The target is a DinB-like domain-containing protein: MEEAMNTTTPFLTIDPVVSDRLVDVYSALDGGNWKKMINNHDELRIRLVSQGIADPENRSSMSWDDANLFFVSCTDLTRDGRPYPLETGISKEKFGRFPYGEGSSISYLRDWIRDSRRDTEHLEEMADLLEKLNSRMSGTSMEKGVGRLQMLGWLTNEETTNLRKAITSRCWIPSAEEPLDGGCHDAAKHIVAHLRAAEKRRCGVLLRIHN

The starting binder is a 77-residue minibinder: EDLLEYAARVYSIAENAENYPPYYLEFRIFVVIDNAEEEVDELRRNGGDPALTRLYEDLYDKFERVLRDVQREYLGQ

The site is mostly helical and rich in positive charge, with target residues Arg164, Lys165, Lys189, Arg196 and Lys200 on helices and Arg170 on a loop. The target's Ile167, Trp172, His185, Ala188 and Val192 offer surface for packing, and the binder faces them with its second helix. Every substitution below is in the binder, and every residue numbered above 77 is the target's. All structures and binding changes come from computational prediction, with nothing measured at the bench.

Problem: What does p.Tyr24Glu, in the second helix, do to the starting binder?

Solution: It comes out ahead in the prediction and becomes the working design. Tyrosine and glutamate both rest against target His185, so the contacts leave the gain unexplained. An acid may simply suit this positively charged site.

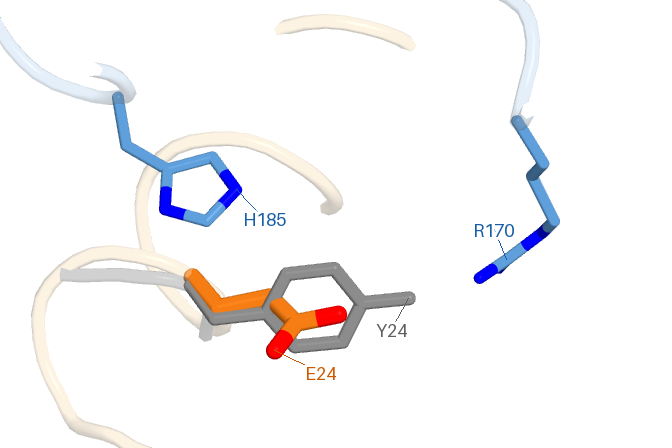
Binder p.Tyr24Glu near target Arg170 and His185, with the old side chain gray, the new one orange and target residues blue. Each close-up shows one of several predicted models, with close polar atoms joined by dashes; the text goes by what most predictions agree on, which may be fewer bonds.

Problem: How does p.Arg28Phe, one turn along the helix, fare?

Solution: This variant is predicted to bind more weakly and is set aside. Arg28 lies against target Arg170, despite their like charges, and hydrogen-bonds to the backbone of Thr168. Phenylalanine makes no lasting contact, which may leave a large, oily ring with nothing to cover it.

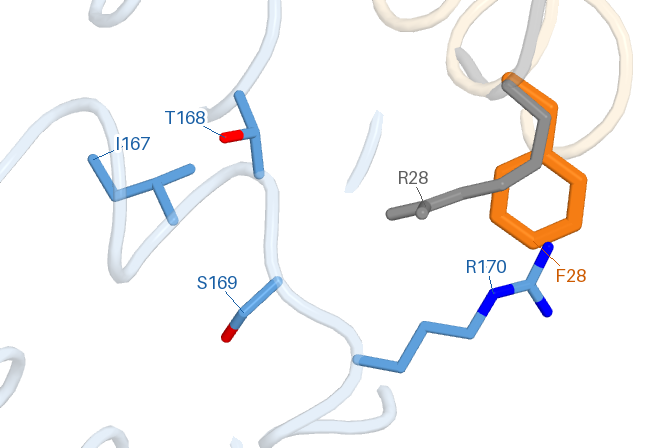
Binder p.Arg28Phe beside target Thr168 and Arg170.

Problem: What about p.Arg28Thr at the same position?

Solution: The prediction is about level, and Arg28 stays. Threonine also gives up the arginine's contacts, so their loss alone is unlikely to explain the phenylalanine result. Elsewhere, binder Tyr23 moves from target Asp181 to Asp186, and Glu38 trades packing against Arg196 for a salt bridge to Lys165.

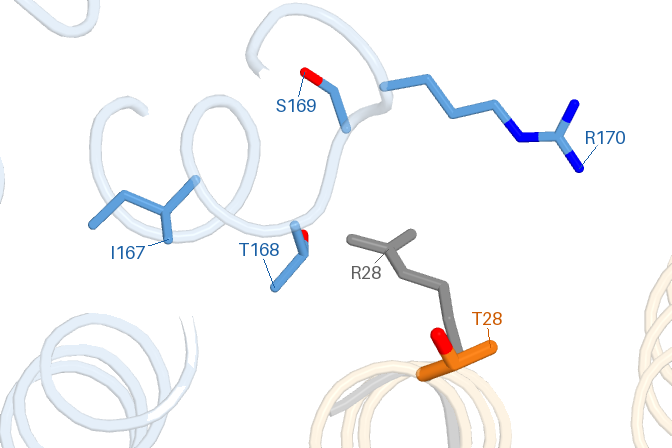
Binder p.Arg28Thr beside target Thr168 and Arg170.

Problem: What happens when p.Phe30Val and p.Glu38Asp shorten side chains in the second helix?

Solution: The pair is computed to be favorable, and both are carried forward. Valine keeps the phenylalanine's contact with target Lys189 but no longer reaches Val192. Where Glu38 only leans on Arg196, Asp38 forms salt bridges with Arg164 and Arg196. Binder Asp34 also settles against Thr168, while Arg28 loses its hydrogen bond. Better charge pairing is a plausible cause, though neither substitution is tested alone.

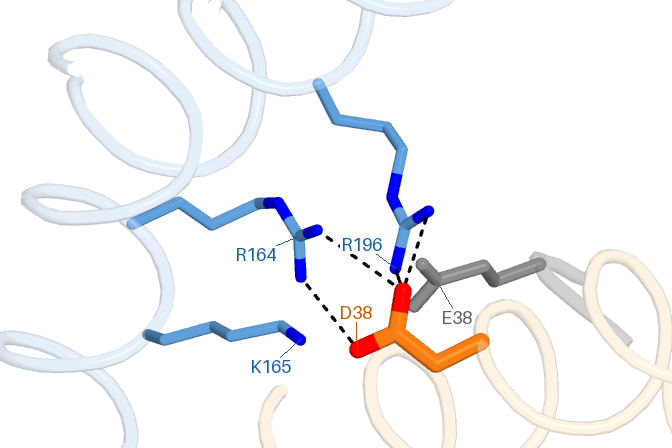
Binder p.Glu38Asp with target Arg164, Lys165 and Arg196.

Problem: How does the second helix respond to p.Phe27Tyr with p.Val30Asp?

Solution: The variant is far less likely to bind, by the model, and is dropped. In the working design, Phe27 nestles among target Trp172, His185, Ala188 and Lys189, and Val30 touches Lys189. The variant cannot be placed reliably, so its contacts are unknown. Polar groups may be costly here because they must shed water to pack.

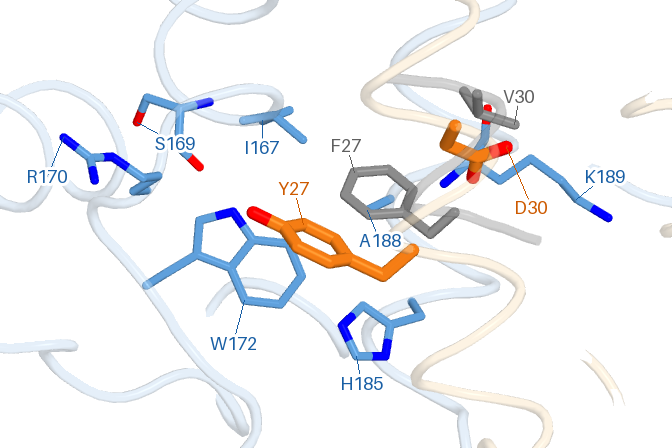
Binder p.Phe27Tyr and p.Val30Asp, laid onto the earlier pose, near target Trp172, His185 and Lys189.

Problem: What does p.Phe27Tyr do by itself?

Solution: It is inferior by the score, so Phe27 remains. Tyrosine keeps the same packing partners and adds a hydrogen bond to the backbone of target Ile167, but the binder shifts and Asp34 comes away from Thr168. Making room for the hydroxyl seems to cost more than the bond returns. The larger drop in the previous variant suggests that Asp30 adds a penalty.

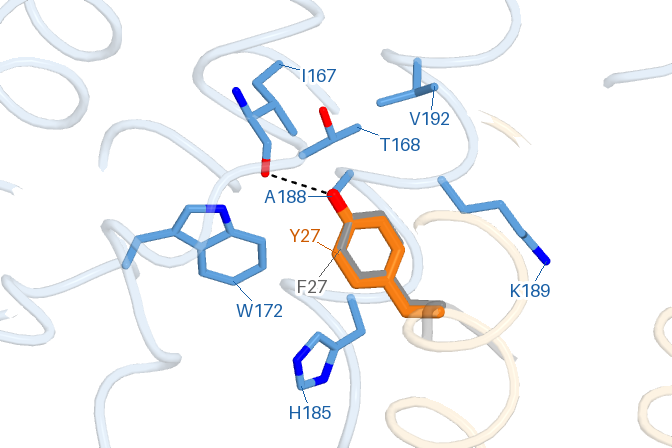
Binder p.Phe27Tyr among target Ile167, Trp172, His185 and Ala188.

Problem: What follows from p.Asp2Thr, in the opening loop, and p.Asp58Glu, in the third helix?

Solution: Tighter binding is predicted, and both join the working design. Neither position holds a steady contact with the target before or after. The interface therefore offers no explanation, and the credit cannot be divided.

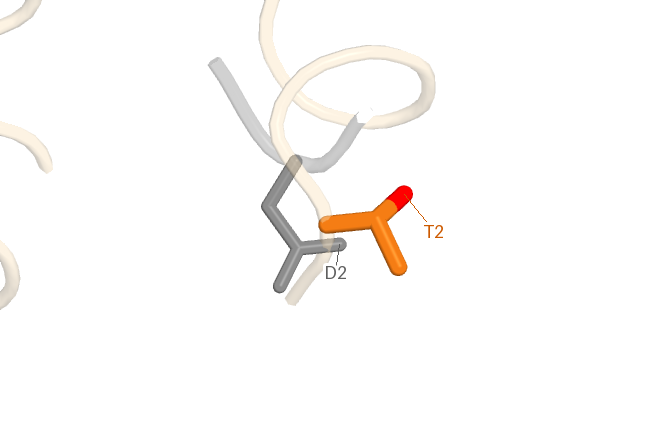
Binder p.Asp2Thr, with the old binder laid onto the new pose and no target residue close enough to draw.

Problem: What is the effect of p.Glu37Arg, a charge reversal in the second helix?

Solution: Predicted binding is essentially unchanged, and Glu37 is retained. The glutamate forms salt bridges with target Arg196 and Lys200. Arginine loses these and brings a like charge near Arg196, yet still lies against it. Packing may matter more than charge at this position.

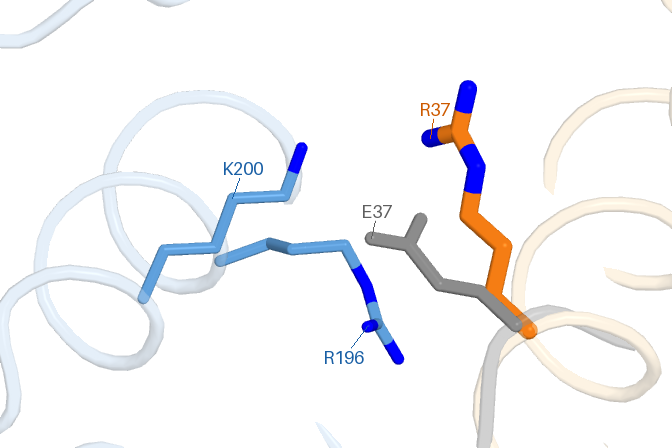
Binder p.Glu37Arg with target Arg196 and Lys200.

Problem: How do p.Glu24Leu and p.Phe27Asn perform together?

Solution: They come out far behind in the prediction and are discarded. Glu24 normally touches target His185, and Phe27 now reaches Ile167 as well as its earlier partners. No dependable arrangement emerges for the variant. Replacing a well-packed ring with a small amide is the likelier cause, although the leucine may contribute.

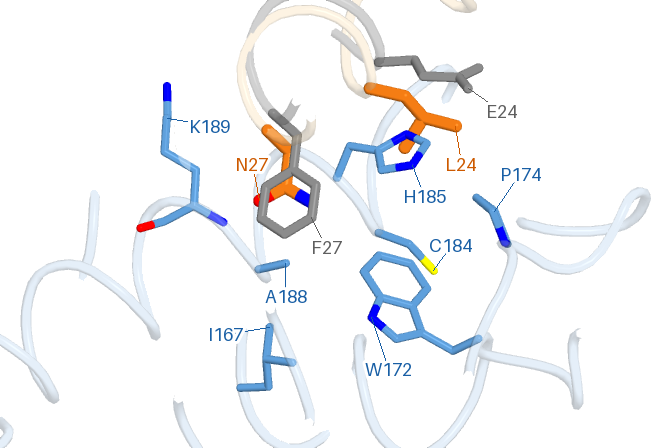
Binder p.Phe27Asn and p.Glu24Leu, laid onto the earlier pose, near target Trp172, His185 and Ala188.

Problem: What comes of p.Tyr23Thr with p.Glu37Ala, well apart on the second helix?

Solution: The combination is computed to be unfavorable and is not kept. Threonine preserves the tyrosine's contact with target Gly182 but loses Asp186. Alanine gives up the glutamate's salt bridges and only grazes Arg196, while binder Val30 parts from Lys189. Thinner packing in several places could add up to the loss.

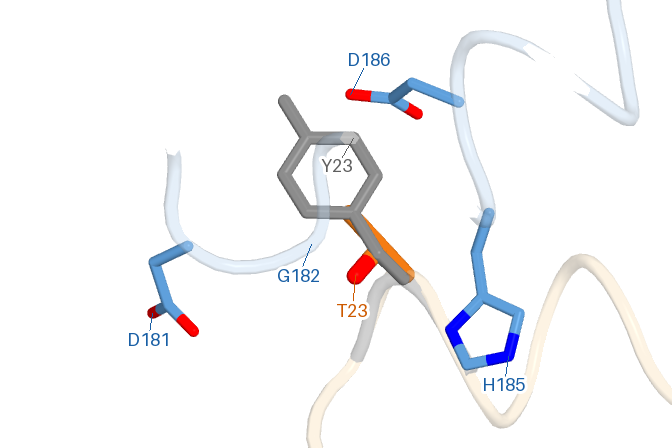
Binder p.Tyr23Thr near target Gly182 and Asp186.

Problem: Where does p.Tyr23Ala leave the design?

Solution: It finishes roughly even by the score, and Tyr23 stays. Like threonine, alanine touches target Gly182 and misses Asp186. The ring thus appears dispensable, which points toward Ala37, or the pairing, in the previous result.

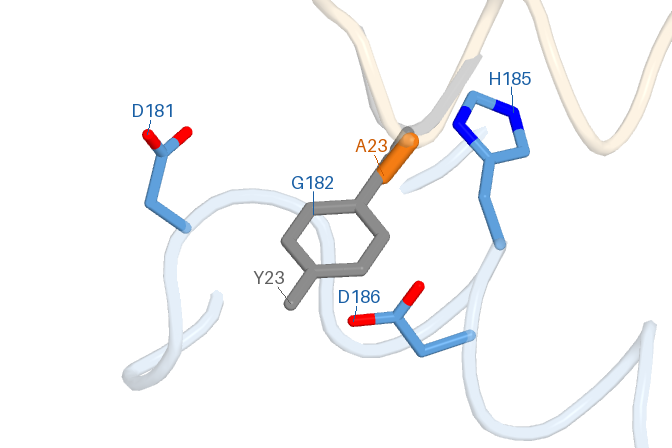
Binder p.Tyr23Ala near target Gly182 and Asp186.

Problem: How does p.Glu37Ile compare with the working design?

Solution: The model finds it about as likely to bind, so nothing is replaced. Isoleucine cannot form the salt bridges to target Arg196 and Lys200, but it does rest against Arg196. Glutamate, arginine and isoleucine all provide that contact, suggesting that enough bulk is the main requirement.

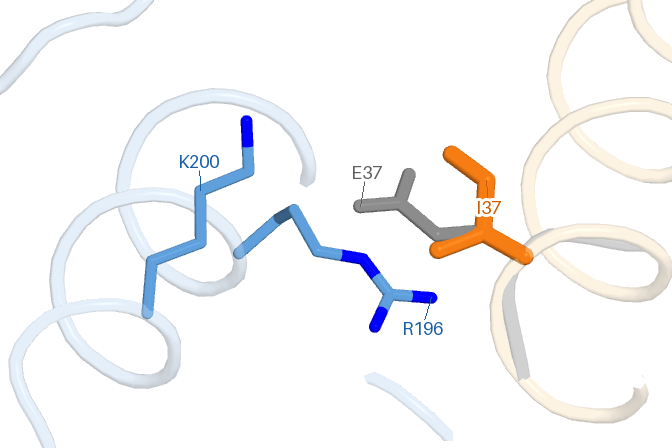
Binder p.Glu37Ile with target Arg196 and Lys200.

Problem: What if p.Asp34Tyr, midway along the second helix, accompanies p.Glu37Arg?

Solution: This variant is predicted to bind far more weakly and is left behind. Asp34 ordinarily pairs with target Arg164 and Arg196, touches Thr168 and shares a backbone hydrogen bond with Arg196. With this acid and Glu37 both replaced, the binder has no trustworthy placement. Since p.Glu37Arg alone changes little, the tyrosine is the probable cause, perhaps aggravated by the added positive charge.

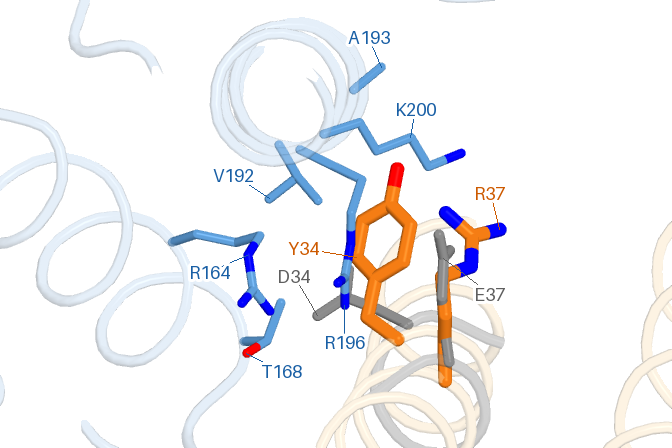
Binder p.Asp34Tyr and p.Glu37Arg, laid onto the earlier pose, near target Arg164, Arg196 and Lys200.

Problem: What does p.Ile13Met do from the first helix?

Solution: It is superior by the score and enters the working design. Neither side chain steadily touches the target, but contacts change elsewhere. Binder Glu1 gains a salt bridge to Arg170, Tyr6 settles against that arginine, and Asp34 hydrogen-bonds to Thr168, while Val30 leaves Lys189. The flexible, unbranched methionine may adjust how the binder's helices sit together.

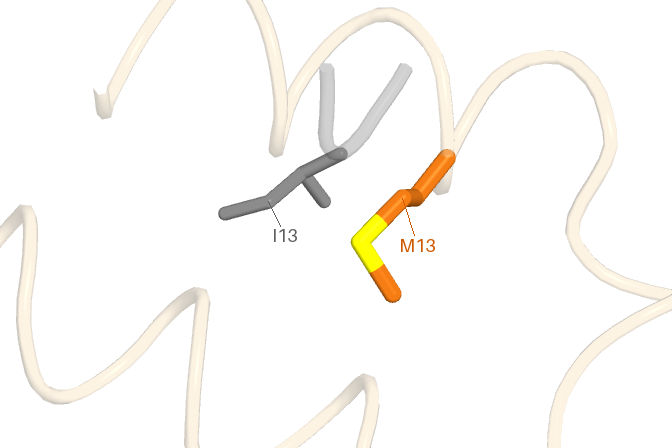
Binder p.Ile13Met, with the old binder laid onto the new pose and no target residue close enough to draw.

Problem: How does p.Tyr6Met, in the first helix, fare alongside p.Asp34Phe?

Solution: The pair is computed to be strongly unfavorable, and neither is adopted. Methionine loses the tyrosine's contact with target Arg170, and the Glu1 salt bridge goes too. Phe34 lies against Arg164, Thr168, Val192 and Arg196 and keeps the backbone hydrogen bond, but forfeits the aspartate's salt bridges and its hydrogen bond to Thr168. Extra packing seems a poor exchange for those polar contacts, though Met6 may share the blame.

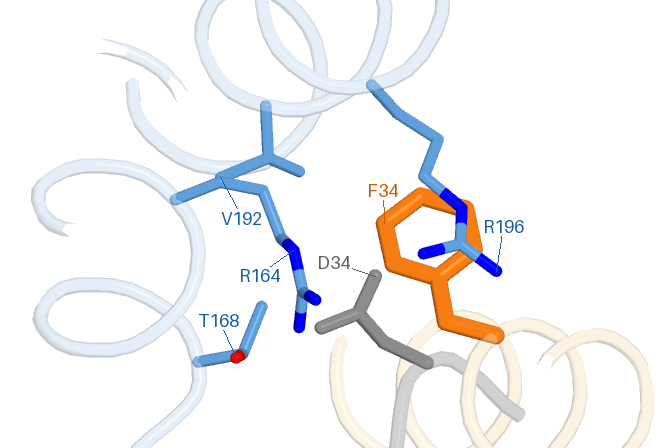
Binder p.Asp34Phe among target Arg164, Thr168, Val192 and Arg196.

Problem: What results from p.Glu24Gln together with p.Phe27Arg?

Solution: The prediction puts this variant far behind, and the working design stands. Glu24 and Phe27 both pack around target His185, but the variant's position is too uncertain to assign contacts. Arginine probably suits the ring's largely nonpolar niche poorly, especially beside Lys189, though its effect cannot be separated from the glutamine's.

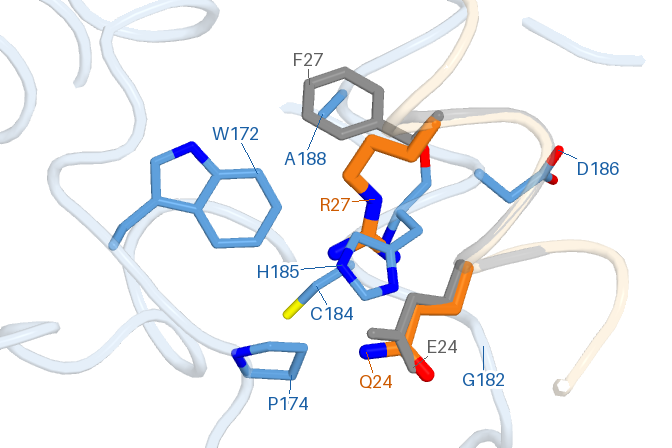
Binder p.Phe27Arg and p.Glu24Gln, laid onto the earlier pose, near target Trp172, His185 and Ala188.

The best design overall carries p.Asp2Thr, p.Ile13Met, p.Tyr24Glu, p.Phe30Val, p.Glu38Asp and p.Asp58Glu. It comes out far ahead of the start in the prediction, with a confidently modelled interface.

Its sequence is: ETLLEYAARVYSMAENAENYPPYELEFRIVVVIDNAEDEVDELRRNGGDPALTRLYEELYDKFERVLRDVQREYLGQ

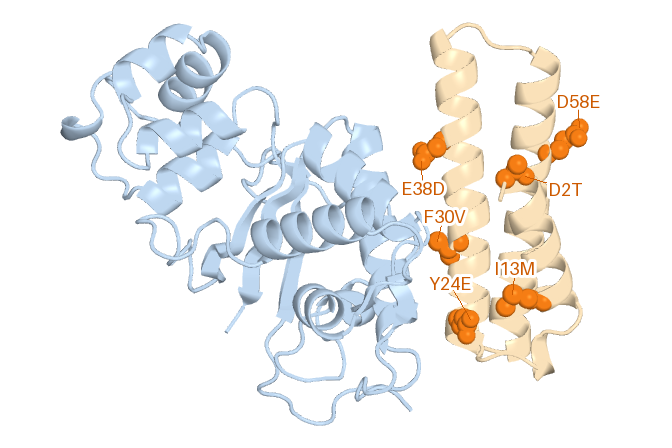
The whole final complex, with the target pale blue, the binder pale orange and side chains that differ from the start as orange spheres.

For this target, the predictions favor a helix that combines an aromatic anchor with an acidic stripe. The anchor is binder Phe27, set among target Ile167, Trp172, His185, Ala188 and Lys189. The stripe is Asp34, Asp38 and Asp41, facing the patch formed by target Arg164 and Arg196. Around them, binder Glu26 pairs with Lys189, glutamate is preferred to tyrosine at position 24, and Met13 appears to help indirectly.

Other binder positions are more forgiving in the model. Position 23 accepts alanine, and position 37 accepts acidic, basic or nonpolar side chains that still pack against Arg196. The predictions argue against phenylalanine at 28, aspartate at 30 and polar or charged replacements at 27, where even an added hydroxyl is a setback. They also discourage aromatic rings in place of Asp34, although the evidence there, as at position 30, comes only from paired substitutions.